The starting design was a 92-residue helical minibinder set against ribonuclease VapC from Thermoprotei.

Target sequence: MTSYTEKVVIDTSYFVAYLNKRDRHHAEALKLSKVLENYHPYITDHILDELVTYFSYRVDRRHAASVAEAILKKIDEGGLDIVLADREILTQALTYLKKYDRDLSFTDCITLATMDQLATSHILTFDSDFDNVTLLKTRKRVVNIRWLY

Starting binder sequence: NEEEELEKKLKKFVKKFSLKEVLKIIKKLLKKIVKKAKKGKPDKEEIKFLKILLRVTYFKYKDEDSPDMEEFLEIIEKYKDLKLKVEKEEAQ

The predicted pose of the binder on its target:
């Protein structure tokens, strides 16, 4: 299939689809979970923040905490890596925020800056906000691996 | 598995050609698939074949910085649009 050396950054929309049976992308998210076994998957701390916020409002705070605890456990087990947004990532994210006149959230900009730091052009997302984005540091066009599987 | 066997065959196929040559083949296939989809008769086997060909081609050439690679990435966008259109029509 693909190389185990390939890094992919996963955003909030994937996890929401995977964890919510009623999400329109749920079946696709389940299929992609098998694909992810061939990648080095990453999230940012801001994606964890978004997930907790999402489930707090959709379900309740105890369920949101449970989701976060499951993600932290997967990180502890080596099945997922987390990148903490340090000053360098935050500064680069602000560059993205200023450059692109489009609906990229600050979390999206942090995702792009994290992809620059990881030297990967691969994202897994169900959002179109990353369509036709070129990374500023690596100059590589963002590729949503969703469309290759 | 059927998809894994097709992927192996397509990896061998792509090794025989340059990216420019593979692009010519992909463009012809995409045009054929789009034409059938416009008539309301998308061929799921051709779409599956195209998907696997795109994946194999992408990973072979992803590190190439060339106009041919830029064109290939535009084809992935066209494939995305095709896939979304077909999925929307099947849901109706």
């Amino acid at each position: 299939m693909t190389s185990y050396t390939e890094k992919v950054v996963i955003d909030t929309s994937y996890f929401v689809a995977y964890l919510n049976k009623r999400d329109r992308h749920h079946a696709e998210a389940l299929k992609l979970s098998k694909v992810l076994e061939n990648y080095h998957p990453y999230i940012t701390d801001h994606i964890l923040d978004e997930l907790v916020t999402y489930f707090s409002y959709r379900v309740d705070r105890r369920h949101a905490a449970s989701v976060a605890e499951a993600i932290l456990k997967k990180i502890d087990e080596g099945g997922l890596d987390i990148v903490l947004a340090d000053r360098e990532i935050l500064t680069q994210a602000l560059t993205y925020l200023k450059k692109y006149d489009r609906d990229l959230s600050f979390t999206d900009c942090i995702t792009l800056a994290t992809m620059d730091q990881l030297a990967t052009s691969h994202i897994l997302t169900f959002d179109s906000d990353f369509d036709n984005v070129t990374l500023l540091k690596t100059r590589k066009r963002v590729v949503n691996i969703r469309w290759l599987y | 598995n059927e998809e894994e066997e097709l992927e192996k065959k397509l990896k061998k196929f792509v090794k025989k050609f340059s990216l420019k040559e593979v692009l010519k083949i992909i463009k012809k296939l995409l045009k054929k698939i789009v034409k059938k989809a416009k008539k309301g008769k998308p061929d799921k086997e051709e779409i599956k074949f195209l998907k696997i060909l795109l994946r194999v081609t992408y990973f072979k050439y992803k590190d190439e910085d060339s106009p041919d690679m830029e064109e290939f990435l535009e084809i992935i966008e066209k494939y995305k649009d095709l896939k979304l259109k077909v999925e929307k029509e099947e849901a109706q």

The binder met the target mainly through its third and fourth helices. On helix 3, K51, R55, Y58 and F59 surrounded the target's L148, with Y58 also hydrogen-bonding to target H122. In the following loop, K62 and D63 paired with the target's E6 and K140. Helix 4 brought L73, E74 and E77 to target R141, and K80, K83 and L84 to target W147, while K80 also formed a salt bridge with target D131. All structures and binding effects here were computed, not measured, and may be mistaken.

## Variant 1

E7K/K51L/Y58K ranked far lower than the starting design, which remained the current lead. The variant could not be placed reliably on the target. Y58K put a flexible, charged chain where a ring had rested against the target's H122, V143 and L148, a plausible cause, although the other edits may have contributed.

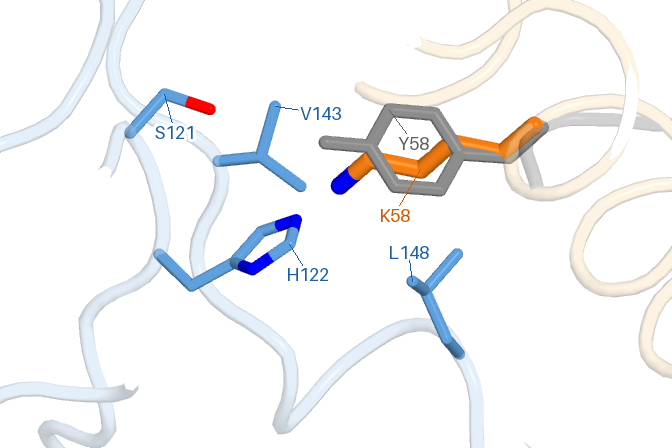
Y58K overlaid on the earlier pose near target H122, V143 and L148, with the old side chain gray, the new one orange and target residues blue. The close-ups each come from a single predicted structure, whose polar contacts are dashed; the discussion ignores those that don't recur across predictions.

## Variant 2

With E74D, predicted binding was stronger, and this variant became the current lead. The shorter acid kept the salt bridge to target R141. Binder E70 now engaged that arginine through a salt bridge and a backbone hydrogen bond, while E77 let go of it. Removing a methylene may have let the helix settle more favorably around R141.

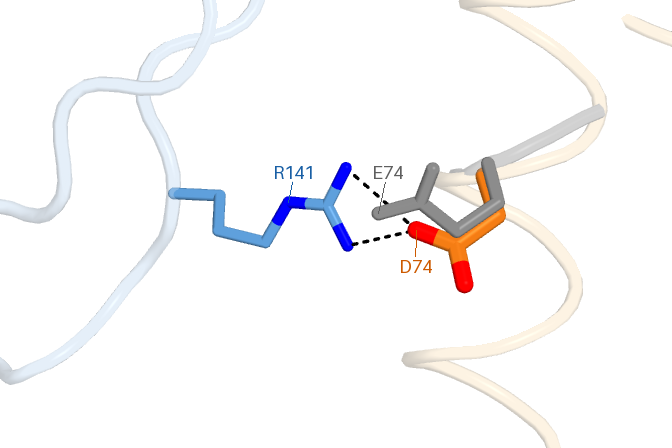
E74D beside target R141.

## Variant 3

S18T/L73A/L82V ranked far below the current lead. Binder positions 18 and 82 made no lasting target contact before or after. A73 still touched target R141, but E70 lost its backbone hydrogen bond there. Alanine probably covered less of the arginine's aliphatic stem, though the β-branched valine could also have unsettled helix 4.

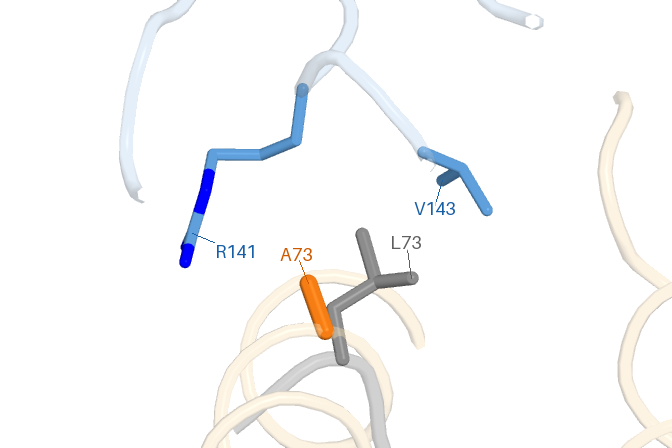
L73A near target R141 and V143.

## Variant 4

Y58M alone made predicted binding much weaker. Methionine still lay against the target's H122, V143 and L148 but lost the hydrogen bond to H122. Binder F59 also came away from target L148, and K62 and E70 lost backbone hydrogen bonds to the target. Hydrophobic contact therefore seemed insufficient here without tyrosine's rigid ring and hydroxyl.

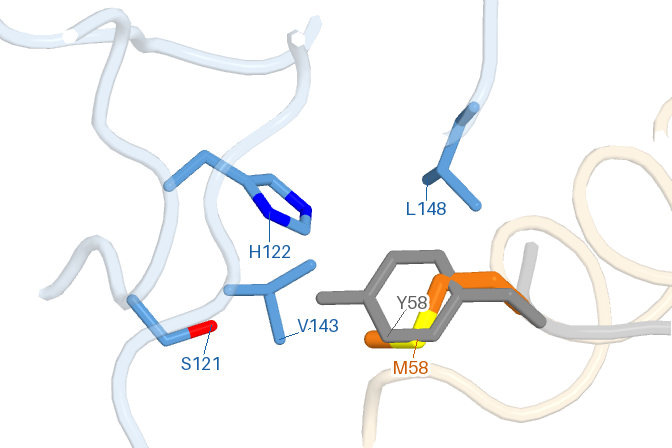
Y58M among target H122, V143 and L148.

## Variant 5

E7A/Y58A/E70D fell far down the ranking, and its placement on the target was uncertain. Alanine removed both ring and hydroxyl from binder position 58, while E70D shortened a partner of target R141. Given the Y58M result, losing the tyrosine was the likeliest cause, but it was not isolated.

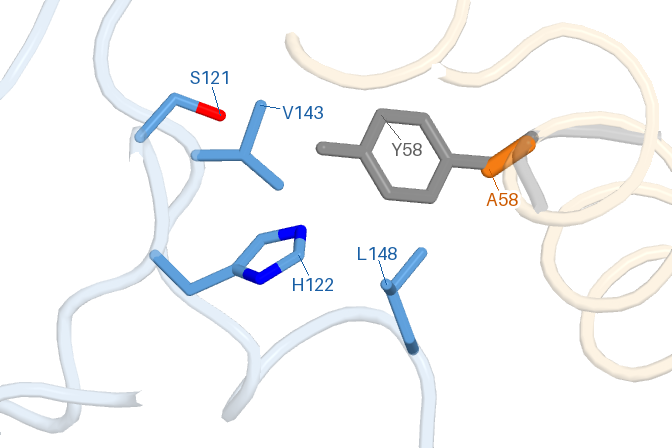
Y58A superimposed on the earlier pose, with target H122, V143 and L148.

## Variant 6

For E7G/R55K/E77D, predicted binding was far weaker. Binder R55 had lain along target L148 and Y149 and hydrogen-bonded to the L148 backbone, whereas lysine kept only the Y149 contact. A salt bridge from D77 to target R141 did not compensate, and G7 gave up a marginal contact with target Y4. Arginine's longer reach and flat guanidinium group probably mattered, although glycine may also have destabilized helix 1.

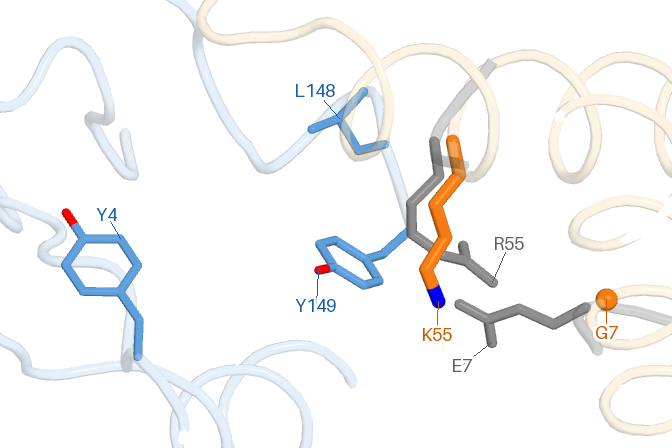
R55K and E7G with target Y4, L148 and Y149.

## Variant 7

The variant F59H/K62R/E70N ranked lower than the current lead. Histidine exchanged phenylalanine's contacts with target Y4, E6 and L148 for a hydrogen bond to Y149. R62 kept the salt bridge to target E6 but lost a backbone hydrogen bond to K140, and N70 held target R141 only through a backbone bond. Reduced nonpolar cover over L148 was one possible explanation.

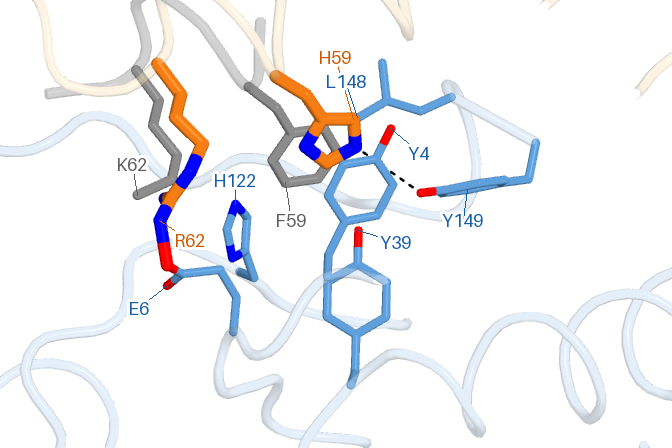
F59H and K62R near target Y4, E6, L148 and Y149.

## Variant 8

D74M/I76D/K80Y ranked much lower, with no dependable binding arrangement. The edits removed the charges that had paired with target R141 and D131, and put an acid where isoleucine had grazed target L148. Any of these changes could have been costly.

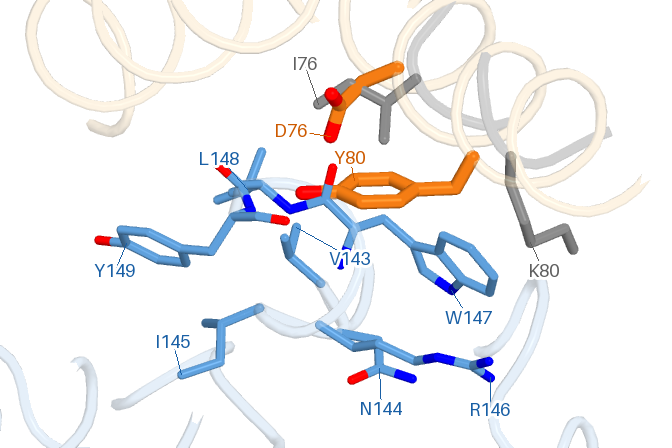
K80Y and I76D laid onto the earlier pose beside target R146, W147 and L148.

## Variant 9

K11N/Y58V/I76V also ranked far lower, and the model left its position unresolved. Binder K11 had made no persistent contact in the current lead, and I76 only a faint one. Suspicion thus fell on valine at position 58, which is short and cannot hydrogen-bond to target H122 through its side chain.

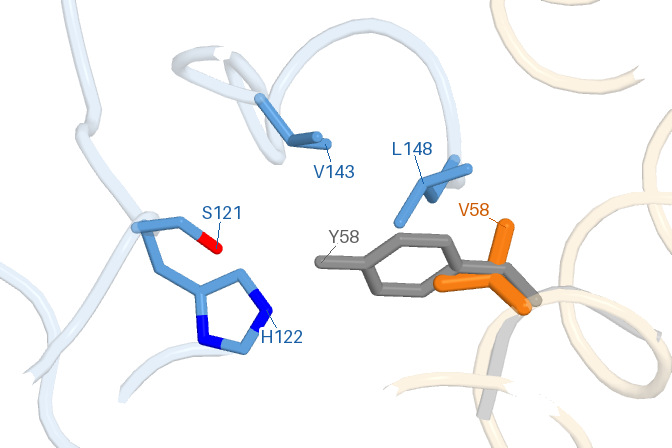
Y58V overlaid on the earlier pose, facing target H122, V143 and L148.

## Variant 10

The single edit K80L greatly weakened predicted binding. Leucine kept contact with target W147 and reached R146, but the salt bridge to D131 disappeared. Binder I76 moved against target W147 and L148, while K51 left L148 and K83 left W147. New nonpolar contact apparently could not replace a side chain that both lay along the tryptophan and delivered a positive charge to D131.

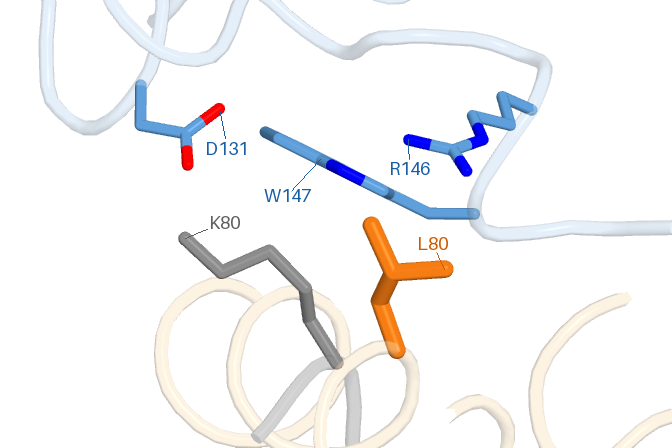
K80L with target D131, R146 and W147.

## Variant 11

Predicted binding was weaker with D74Y. The tyrosine found no stable partner on the target, so the salt bridge to R141 was lost without replacement. Binder E70 also released that arginine. Together with E74D, this suggested that position 74 was best served by a compact acid.

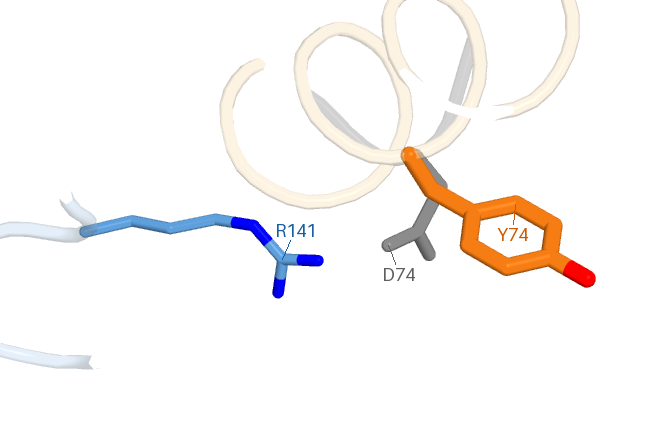
D74Y next to target R141.

## Variant 12

K11M/K51F/F59W placed lower in the ranking. M11 stayed clear of the target, and F51 merely brushed target W147 where lysine had lain against L148 and Y149. W59 kept target E6 and L148 and reached Y39 and H122, but left Y4. The broader tryptophan contact may have been outweighed by the loss at position 51, though the effects could not be separated.

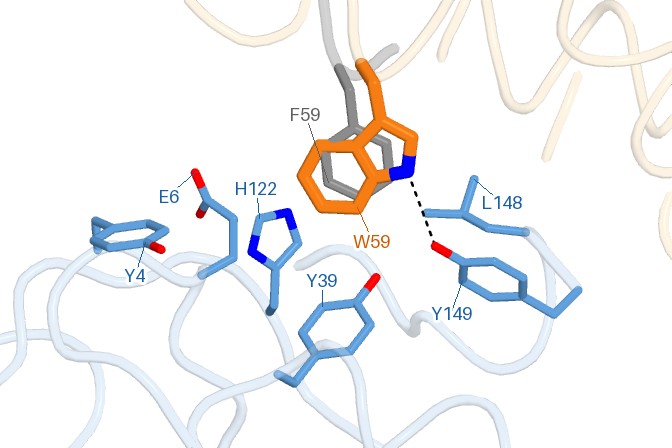
F59W among target E6, Y39, H122 and L148.

## Variant 13

E45D/E70Q/K80R ranked higher and was carried forward as the current lead. R80 preserved the salt bridge to target D131 and the contact with W147, and fitted more closely against D131. Q70 kept the backbone bond to target R141 and replaced the salt bridge with a hydrogen bond, while binder E77 paired with R141 again. D45 lay away from the interface. The gain could have come from arginine's broader head group, from less crowding of acids around R141, or from both.

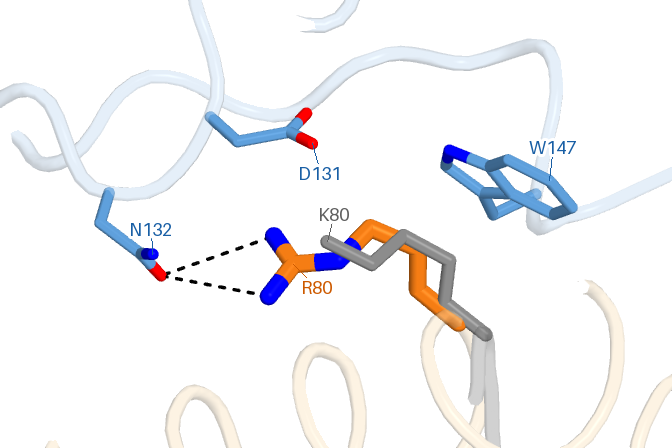
K80R beside target D131, N132 and W147.

## Variant 14

Y79F left predicted binding essentially unchanged, and the current lead was retained. Either ring only skimmed target W147, so the hydroxyl appeared to contribute little at this position.

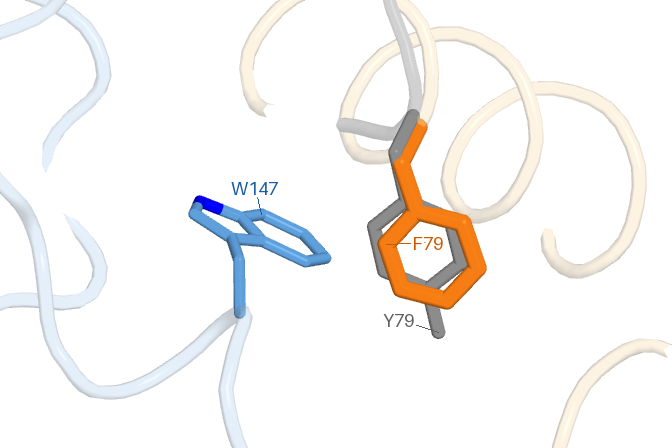
Y79F near target W147.

## Variant 15

F59L/Q70F/R80Y ranked far beneath the current lead and yielded no trustworthy complex. It removed the ring beside target L148, the amide that bonded to R141 and the charge that paired with D131. The last change echoed K80L, but all three regions were disturbed at once.

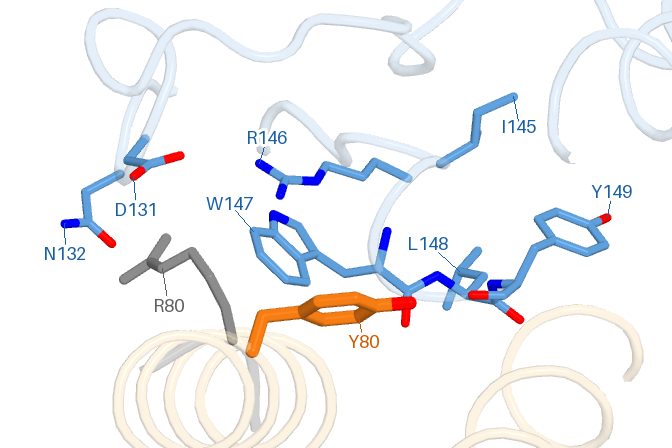
R80Y superimposed on the earlier pose, with target D131, R146 and W147.

## Variant 16

K51F/L73Y/R80Y gave weaker predicted binding. Y80 hydrogen-bonded to target R146 and stayed against W147, but forfeited the D131 salt bridge, and binder E77 now sat close to that like-charged aspartate. F51 again made only glancing contacts. Y73 added contact with target V143, while Q70 lost its backbone bond to R141. The aromatic side chains seemed a poor trade for the interactions they displaced.

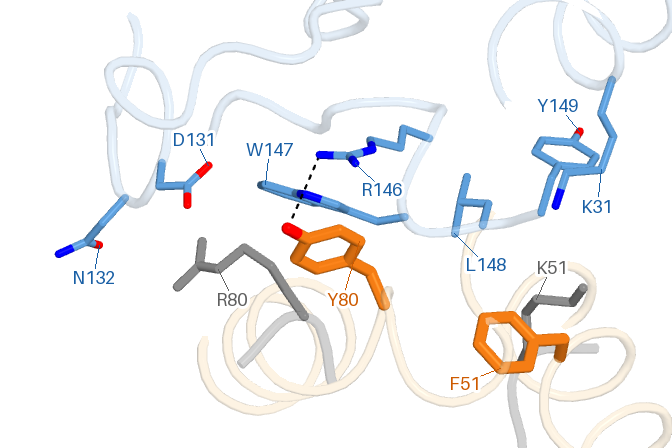
R80Y and K51F with target K31, D131, R146, W147 and L148.

## Variant 17

With I26L/K51M/L84Y, predicted binding was stronger, and the variant became the current lead. Methionine preserved lysine's contacts with target L148 and Y149 while removing a positive charge near target K31. Y84 kept leucine's contact with target W147 and added a hydrogen bond to D131, and binder Y79 settled against W147. L26 remained off the interface. Relief of repulsion and the new polar contact were both plausible contributors, and neither was tested alone.

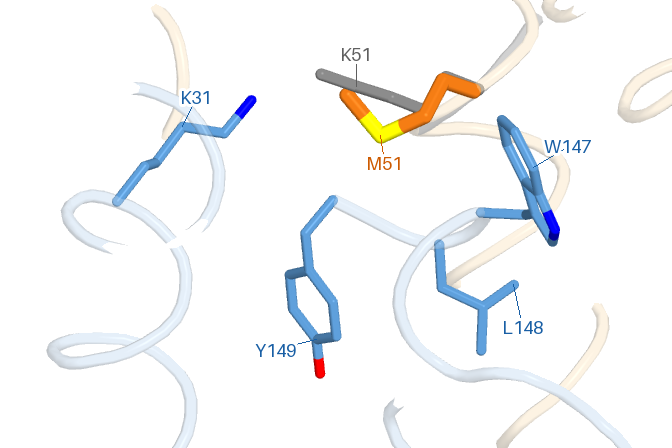
K51M near target K31, L148 and Y149.

## The final design and the target's preferences

Variant 17 was the best design overall and ranked far higher than the start, with a confidently modelled interface. It carried I26L/E45D/K51M/E70Q/E74D/K80R/L84Y.

Final binder sequence: NEEEELEKKLKKFVKKFSLKEVLKILKKLLKKIVKKAKKGKPDKDEIKFLMILLRVTYFKYKDEDSPDMQEFLDIIEKYRDLKYKVEKEEAQ

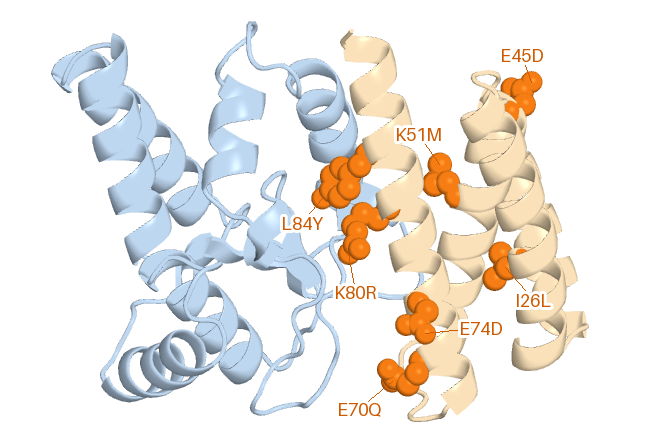
The whole final complex, with the target pale blue, the binder pale orange and side chains that differ from the start as orange spheres.

Around the target's H122, V143, L148 and Y149, the predictions favored tyrosine at binder position 58, supplying both a ring and a hydrogen bond. Every variant that replaced it ranked far lower. Arginine at 55, phenylalanine at 59 and a flexible, uncharged methionine at 51 completed this patch, although the evidence for them came only from combined edits.

At target R141, the predictions favored a short acid at binder position 74, accompanied in the best design by glutamine at 70, leucine at 73 and glutamate at 77. At target D131 and W147, they favored a long, basic side chain at position 80, with tyrosine at 84 able to reach both residues and either tyrosine or phenylalanine tolerated at 79.

The changes to avoid, by these predictions, were replacing Y58, removing the charge at 74 or 80, and probably shortening R55 or placing phenylalanine at 51. Hydrophobic or aromatic bulk did not substitute for those charges, and the favored side chains tended to combine a close fit with a specific polar partner on the target.